A nanobody against a STAS/SEC14 domain protein from Marinicauda

The surface covered by this nanobody had a hydrophobic middle, formed by neighboring helices, and a rim of charged and polar residues, with the exposed edge of a beta strand along one side. It belonged to our target, a STAS/SEC14 domain-containing protein from Marinicauda. Every structure and effect on binding that follows was a computer model's estimate, presumably a sensible one, and none was measured.

The target had this sequence: MSGDIKIMYERATGLVVAKVAGRYEQSEAERQWSQIDLVCKANHTRFILFDARERDYDVDPSLAFAGFVRLAERAVGKTIATVHRDTHRDIGMAGMLAGESVWNEVRFFLDEEAARTWLCREARAGNSEPPAAAAYA

The starting nanobody had this one: EVQLVESGGGLVQTGGSLRLSCTASGSISGFYHIGWYRQVPGTQYELVAGIFSGVIIKYEDSVKGRFTISRDNAKNTLYLQMNSLKPEDTGMYYCAGIFSLNFPLSWGQGTQVTVSS

Computed backbone of the complex, before any changes:
């Protein structure tokens, strides 16, 4: 059972906004993050608001961690605000650890307005160079 | 499963200092990634300071120069020295880490830090 994604580029803010819904499934999530990356490239931005409040995570975050790393690898060098429900705090934490391990800059939020405020501040700071990549490749 | 227990939080005035401790039930040096995260009032979780791939230290920009992460392998303890504290440092501080890809994500129940004016 795959979930839906809506991806848009907001010209006024410079953010790629991705809203996901439905059941989490690894291979579909990998395709979705590849789509997000394509929209980032097409619009010359690295700033992503990832709203997962409507996604159903019925996975053990610890068992899914390697899978979350593979998602983060589809969007290396990005600045990402993730938004999750309170009941998915473990998922949000696992996502932050996975993104930081591949040198994305990731913050987890329970509130969309806080996420947007942070991202817009980061974008106005001048599109600084992507977070330093670890030399594991 | 390796358990992590935080301590050392409390109420402190602006400009004060606190040292947080995170004690592991297993070897702290065995964590592939381990660090301090905080939930600030409201809804935001962020990395404060972390040790990644066993050796690489990262700090949140707002704490650089004020906070220092360290570990004592003999005591199985991760520390966060927090100096020049500001009201915006107020939050619940969590120690969290990945021991290996085959082990569960570990984190504690948190320790509250409150910085008053």

Numbering runs sequentially along each chain, without an antibody scheme. Much of the starting interface came from the nanobody's framework. Its Y37, Y45 and W107 gathered around target M93, while T43 and Y45 made backbone hydrogen bonds to target L110 and F108. Binder E46 and E60 formed salt bridges with target R107, and CDR3 lay against the helices. Each candidate carried one substitution in the best design so far, which I will call the template.

The first candidate was F103N, in CDR3, where the phenylalanine only grazed target S62. Predicted affinity was essentially unchanged, and the template stayed. Asparagine grazed the same serine, which suggested that the aromatic ring had contributed little.

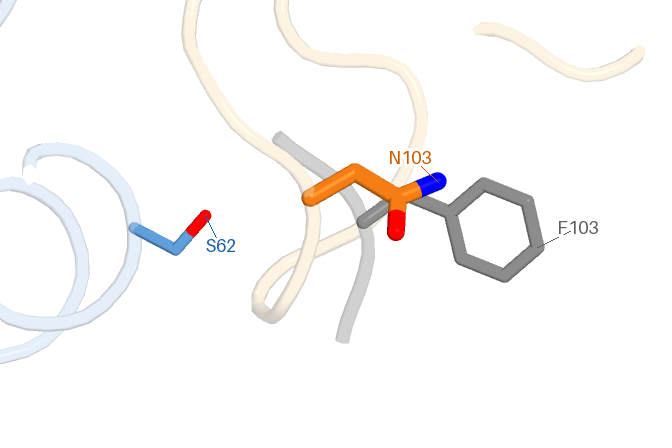
F103N beside target S62, with the old side chain in gray, the new one in orange and the target in blue. Here and below, any dashes link polar atoms that lie close in one sampled model; only those that persist from model to model count as bonds in the text.

In CDR2, I56V shortened an isoleucine that rested against target W103. This made no appreciable difference to predicted binding and was not kept. Valine still reached the tryptophan, so the extra carbon seemed dispensable, although elsewhere binder Y94 lost its hydrogen bond to target R89.

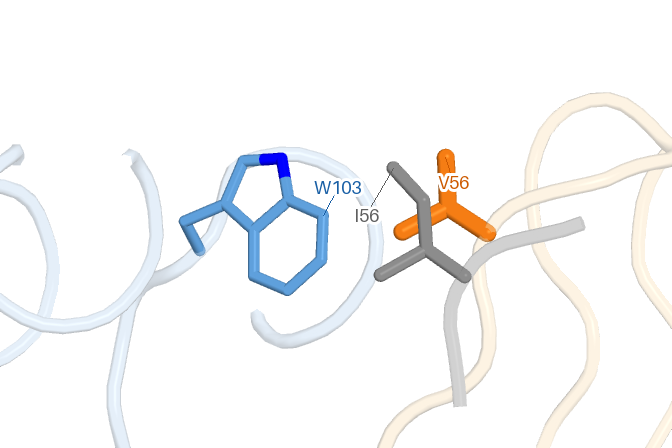
I56V next to target W103.

Back in CDR3, L105Y replaced a leucine lying on target A94 and L97. Predicted affinity held level, and leucine remained. Tyrosine kept those contacts and also reached target P61, S62 and F65, while binder Y37 slipped off target M93. Perhaps the cost of bringing a hydroxyl into this largely hydrophobic patch offset the wider coverage.

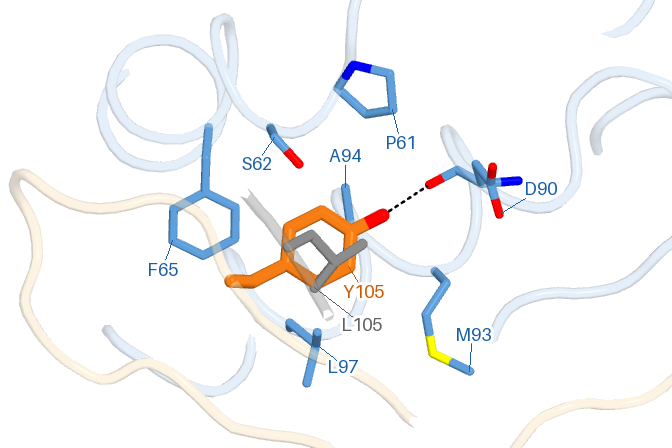
L105Y among target P61, S62, F65, M93, A94 and L97.

L105F started from that same leucine on target A94 and L97. It was predicted to strengthen binding, and this candidate became the template. Phenylalanine extended the packing to target P61, S62 and F65, and its backbone formed a hydrogen bond to that serine, though binder Y94 lost its bond to target R89. The likely advantage was a broad ring that spanned the helices with no polar group to satisfy.

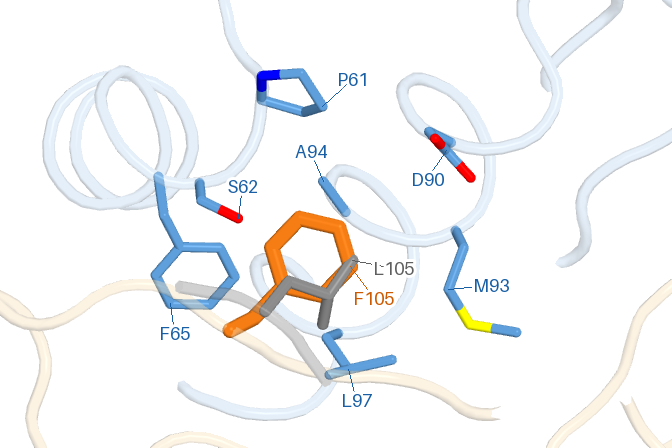
L105F among target P61, S62, F65, M93, A94 and L97.

In CDR1, H33N changed a histidine that both leaned on target S101 and hydrogen-bonded to it. The predicted effect on binding was negligible, so histidine stayed. Asparagine gave up the packing but preserved the hydrogen bond, and apparently that much could be done without a ring.

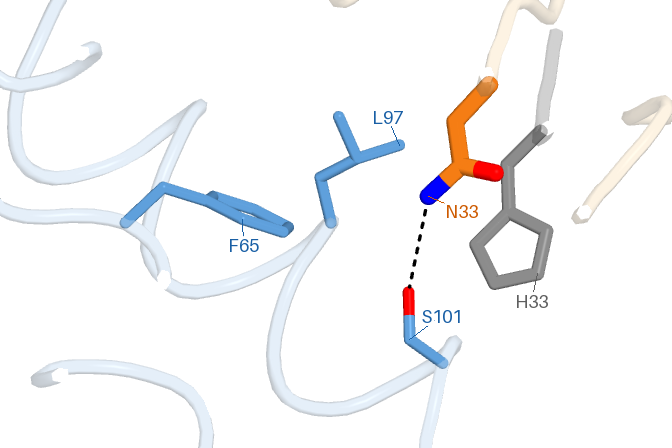
H33N with target F65, L97 and S101.

The next candidate, L101W, enlarged a CDR3 leucine that brushed target F65 and A66. Predicted affinity hardly moved, and the substitution was set aside. Tryptophan found no consistent contact with the target, so its added surface probably went unused.

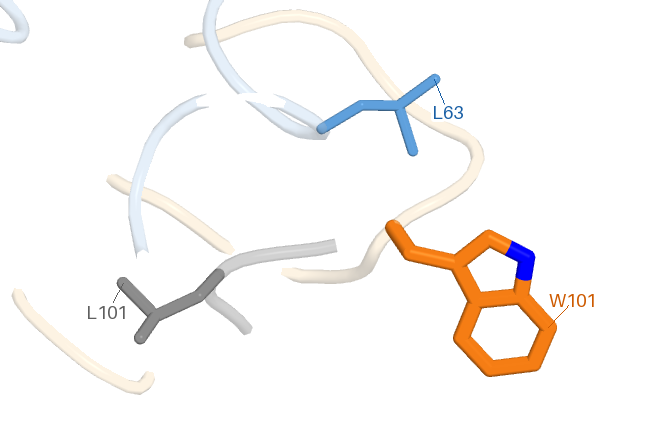
L101W near target L63, with the old binder superimposed on the new pose.

G97L added a side chain to a CDR3 glycine in faint contact with target L97, which happens to share its number. Binding was predicted to be much the same, and glycine was retained. The binder's new leucine had no stable partner on the target. There seemed to be room for it, but nothing for it to grip.

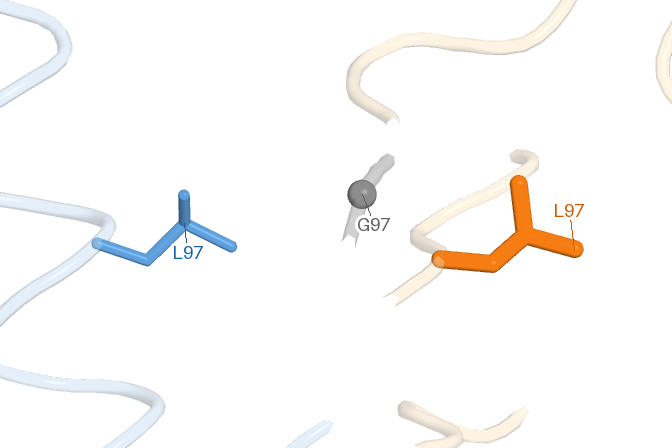
Binder G97L opposite target L97.

I56K put a charged residue in place of the CDR2 isoleucine resting on target W103. Predicted affinity was higher, and K56 joined F105 in the template. Lysine still lay against the tryptophan. Elsewhere, binder Y45 gained contact with target L110, and binder F105 made a backbone-to-backbone hydrogen bond with target S62. Lysine can lay its carbon chain along an aromatic ring and offer a positive charge to the ring's face. That might explain why it helped where valine did not, though the contacts did not establish such an interaction.

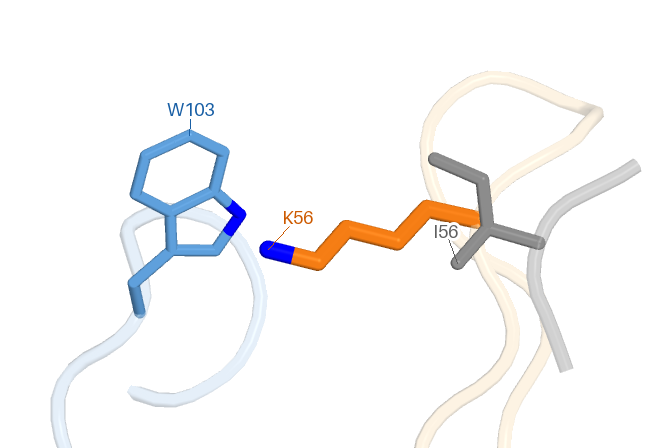
I56K next to target W103.

Nearby, K58L replaced the CDR2 lysine that formed a salt bridge with target E100. This was predicted to weaken binding greatly, and the template kept its lysine. Leucine settled against target W103, but the salt bridge was gone, as were the Y45 and F105 contacts just gained. Hydrophobic packing was apparently a poor exchange for a charged partner to the glutamate.

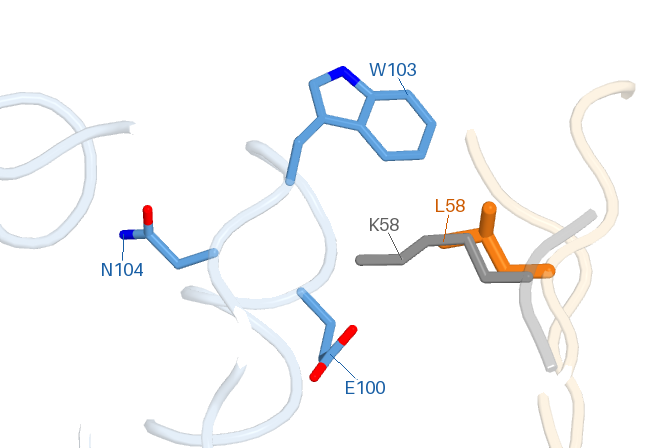
K58L with target E100, W103 and N104.

F105I changed the phenylalanine that now covered target S62, F65, M93, A94 and L97. Predicted affinity was lower, and the candidate was dropped. Isoleucine held on to target F65, A94 and L97, but lost M93 and S62, including the backbone hydrogen bond. A shorter, branched side chain probably could not span the patch, despite being hydrophobic.

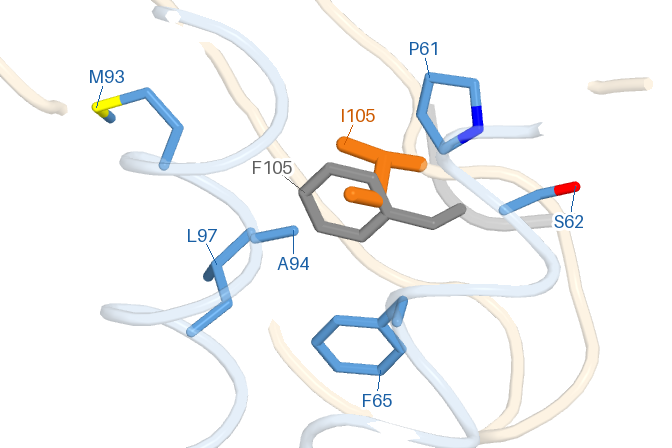
F105I among target P61, S62, F65, M93, A94 and L97.

H33I revisited the CDR1 histidine, which in this template touched target F65 and S101. It left predicted binding about where it was and was not adopted. Isoleucine touched only the serine, and binder F52 lost contact with target L97 and S101. With both a polar and a hydrophobic replacement tolerated, this position seemed fairly indifferent to chemistry.

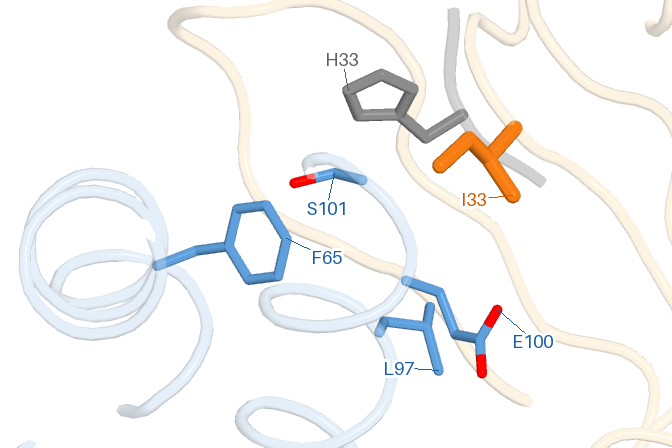
H33I with target F65, L97, E100 and S101.

With F105R, arginine took the place of the ring lying across target S62, F65, M93, A94 and L97. The prediction was for weaker binding, so phenylalanine stayed. Arginine made no lasting contact with the target, and binder W107 lost a hydrogen bond to target D90. A charged group is costly to pull out of water, and this mostly nonpolar patch presumably offered too little in return.

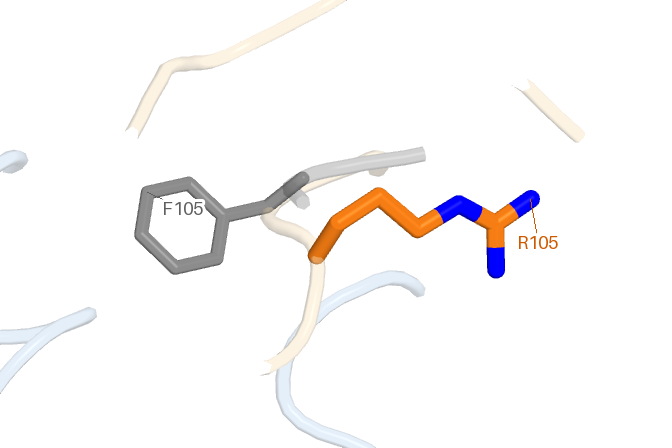
F105R with the old binder superimposed on the new pose and no target residue near enough to draw.

G97F placed a ring at the CDR3 glycine that lightly touched target L97. Predicted affinity fell, and the template was unchanged. The phenylalanine gained no dependable target contact, while binder P104 lost its packing on target S62 and binder F105 lost its backbone bond to that serine. Since leucine had been tolerated here, the larger, stiffer ring may have exceeded the available space and nudged the loop.

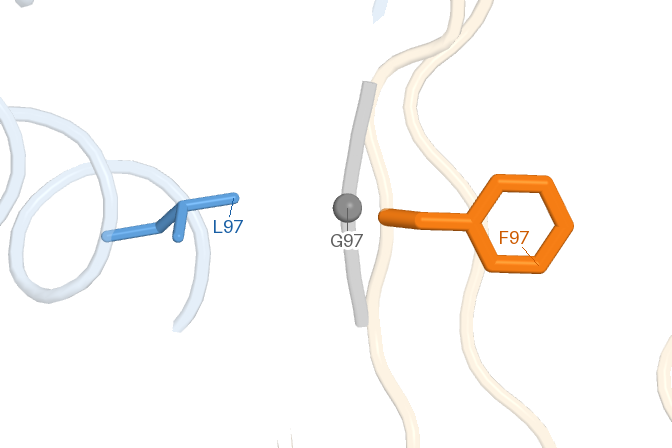
Binder G97F opposite target L97.

K58H offered histidine in place of the lysine paired with target E100. Predicted affinity was much lower, and the substitution was discarded. Histidine only skimmed the glutamate and formed no salt bridge. It is shorter than lysine and mostly uncharged at neutral pH, so this result and the leucine result both pointed to a need for positive charge with enough reach.

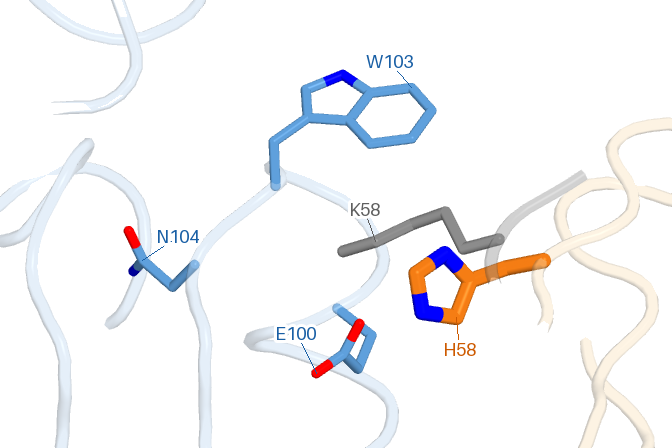
K58H with target E100, W103 and N104.

In CDR3, P104A replaced a proline that sat against target S62. It was predicted to strengthen binding greatly, and A104 was carried into the template. Alanine itself scarcely met the serine. Binder F105 gained contact with target P61, and binder F52 with target W103, while the backbone-to-backbone bond to target S62 and the packing of binder W107 on target D90 were lost. These trades did not readily explain so large a gain. Possibly, removing proline's backbone constraint let the loop seat the neighboring phenylalanine more comfortably.

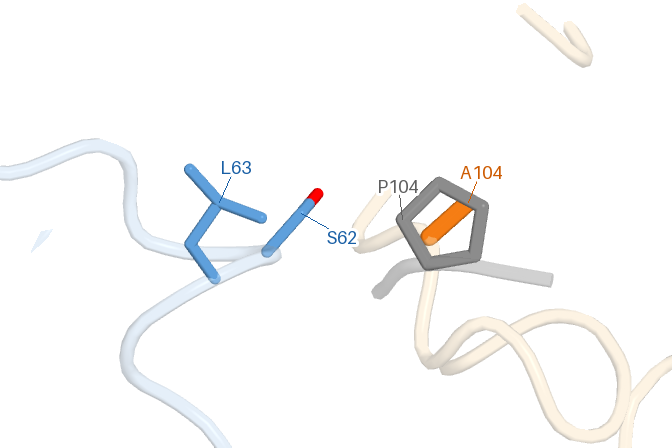
P104A beside target S62 and L63.

A104G then removed the methyl group from that alanine, which had only slight contact with target S62. Binding was predicted to weaken, so alanine was kept. Glycine touched the serine just as lightly, and binder W107 traded its hydrogen bond with target D90 for packing. One reading of all three residues is that proline held the loop too rigidly and glycine left it too loose.

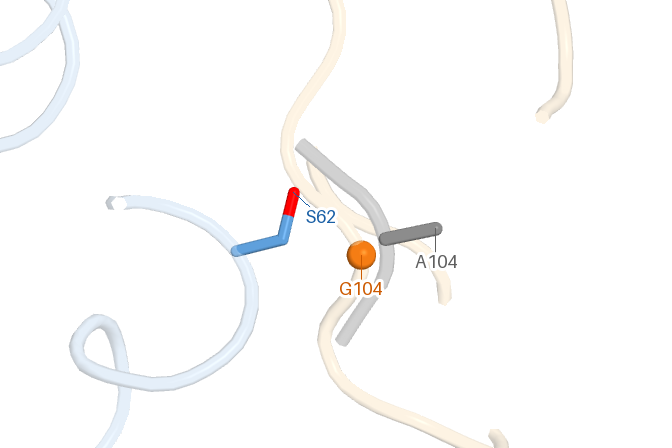
A104G beside target S62.

F105Y added a hydroxyl to the ring that now lay on target P61, S62, M93, A94 and L97. Predicted affinity dropped sharply, and the template stood. Tyrosine kept all those contacts and the backbone hydrogen bond to the serine, so its own contacts did not explain the drop. Elsewhere, binder H33 left target F65, and binder K58 lost a hydrogen bond to the backbone of target N104. A poorly accommodated hydroxyl would fit both this result and the earlier one, in which tyrosine merely matched leucine while phenylalanine surpassed it.

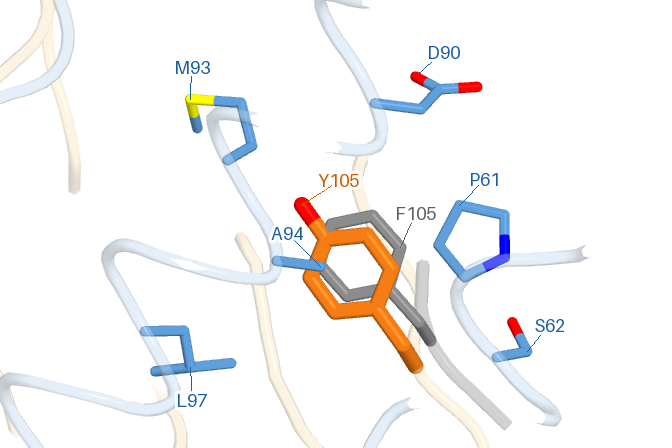
F105Y among target P61, S62, D90, M93, A94 and L97.

The best design overall combined L105F, I56K and P104A. Its interface was modelled with confidence, and its predicted affinity was much higher than that of the starting nanobody.

This was its sequence: EVQLVESGGGLVQTGGSLRLSCTASGSISGFYHIGWYRQVPGTQYELVAGIFSGVKIKYEDSVKGRFTISRDNAKNTLYLQMNSLKPEDTGMYYCAGIFSLNFAFSWGQGTQVTVSS

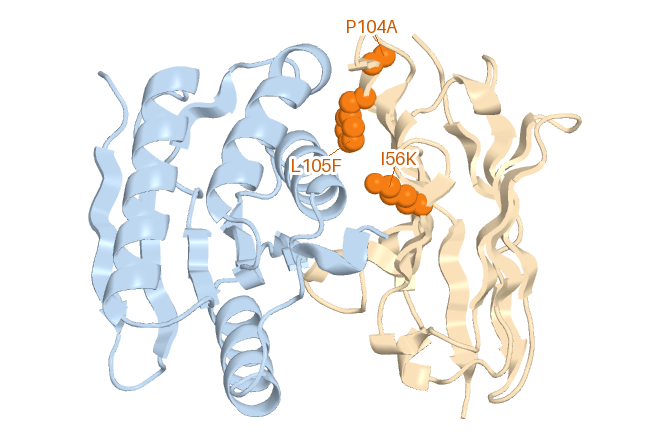
The whole final complex, with the target in pale blue, the binder in pale orange and the side chains that differ from the start as orange spheres.

So what did this target want from a binder? The predictions favored phenylalanine at binder position 105, spanning the patch from target P61 to M93, A94 and L97, with alanine beside it at 104. In CDR2 they favored lysine at 58 to pair with target E100, and another lysine at 56 against target W103. Around these lay framework contacts that were never tested by substitution: binder Y37, Y45 and W107 around target M93, backbone pairing with target F108 and L110, and the acidic binder residues E46 and E60 facing target R107.

Binder positions 33, 101 and 103 tolerated the replacements tried, with no predicted gain. The predictions argued most strongly against giving up the lysine at 58 or adding a hydroxyl to the ring at 105. They also disfavored isoleucine or arginine at 105, proline or glycine at 104, and a bulky ring at binder position 97.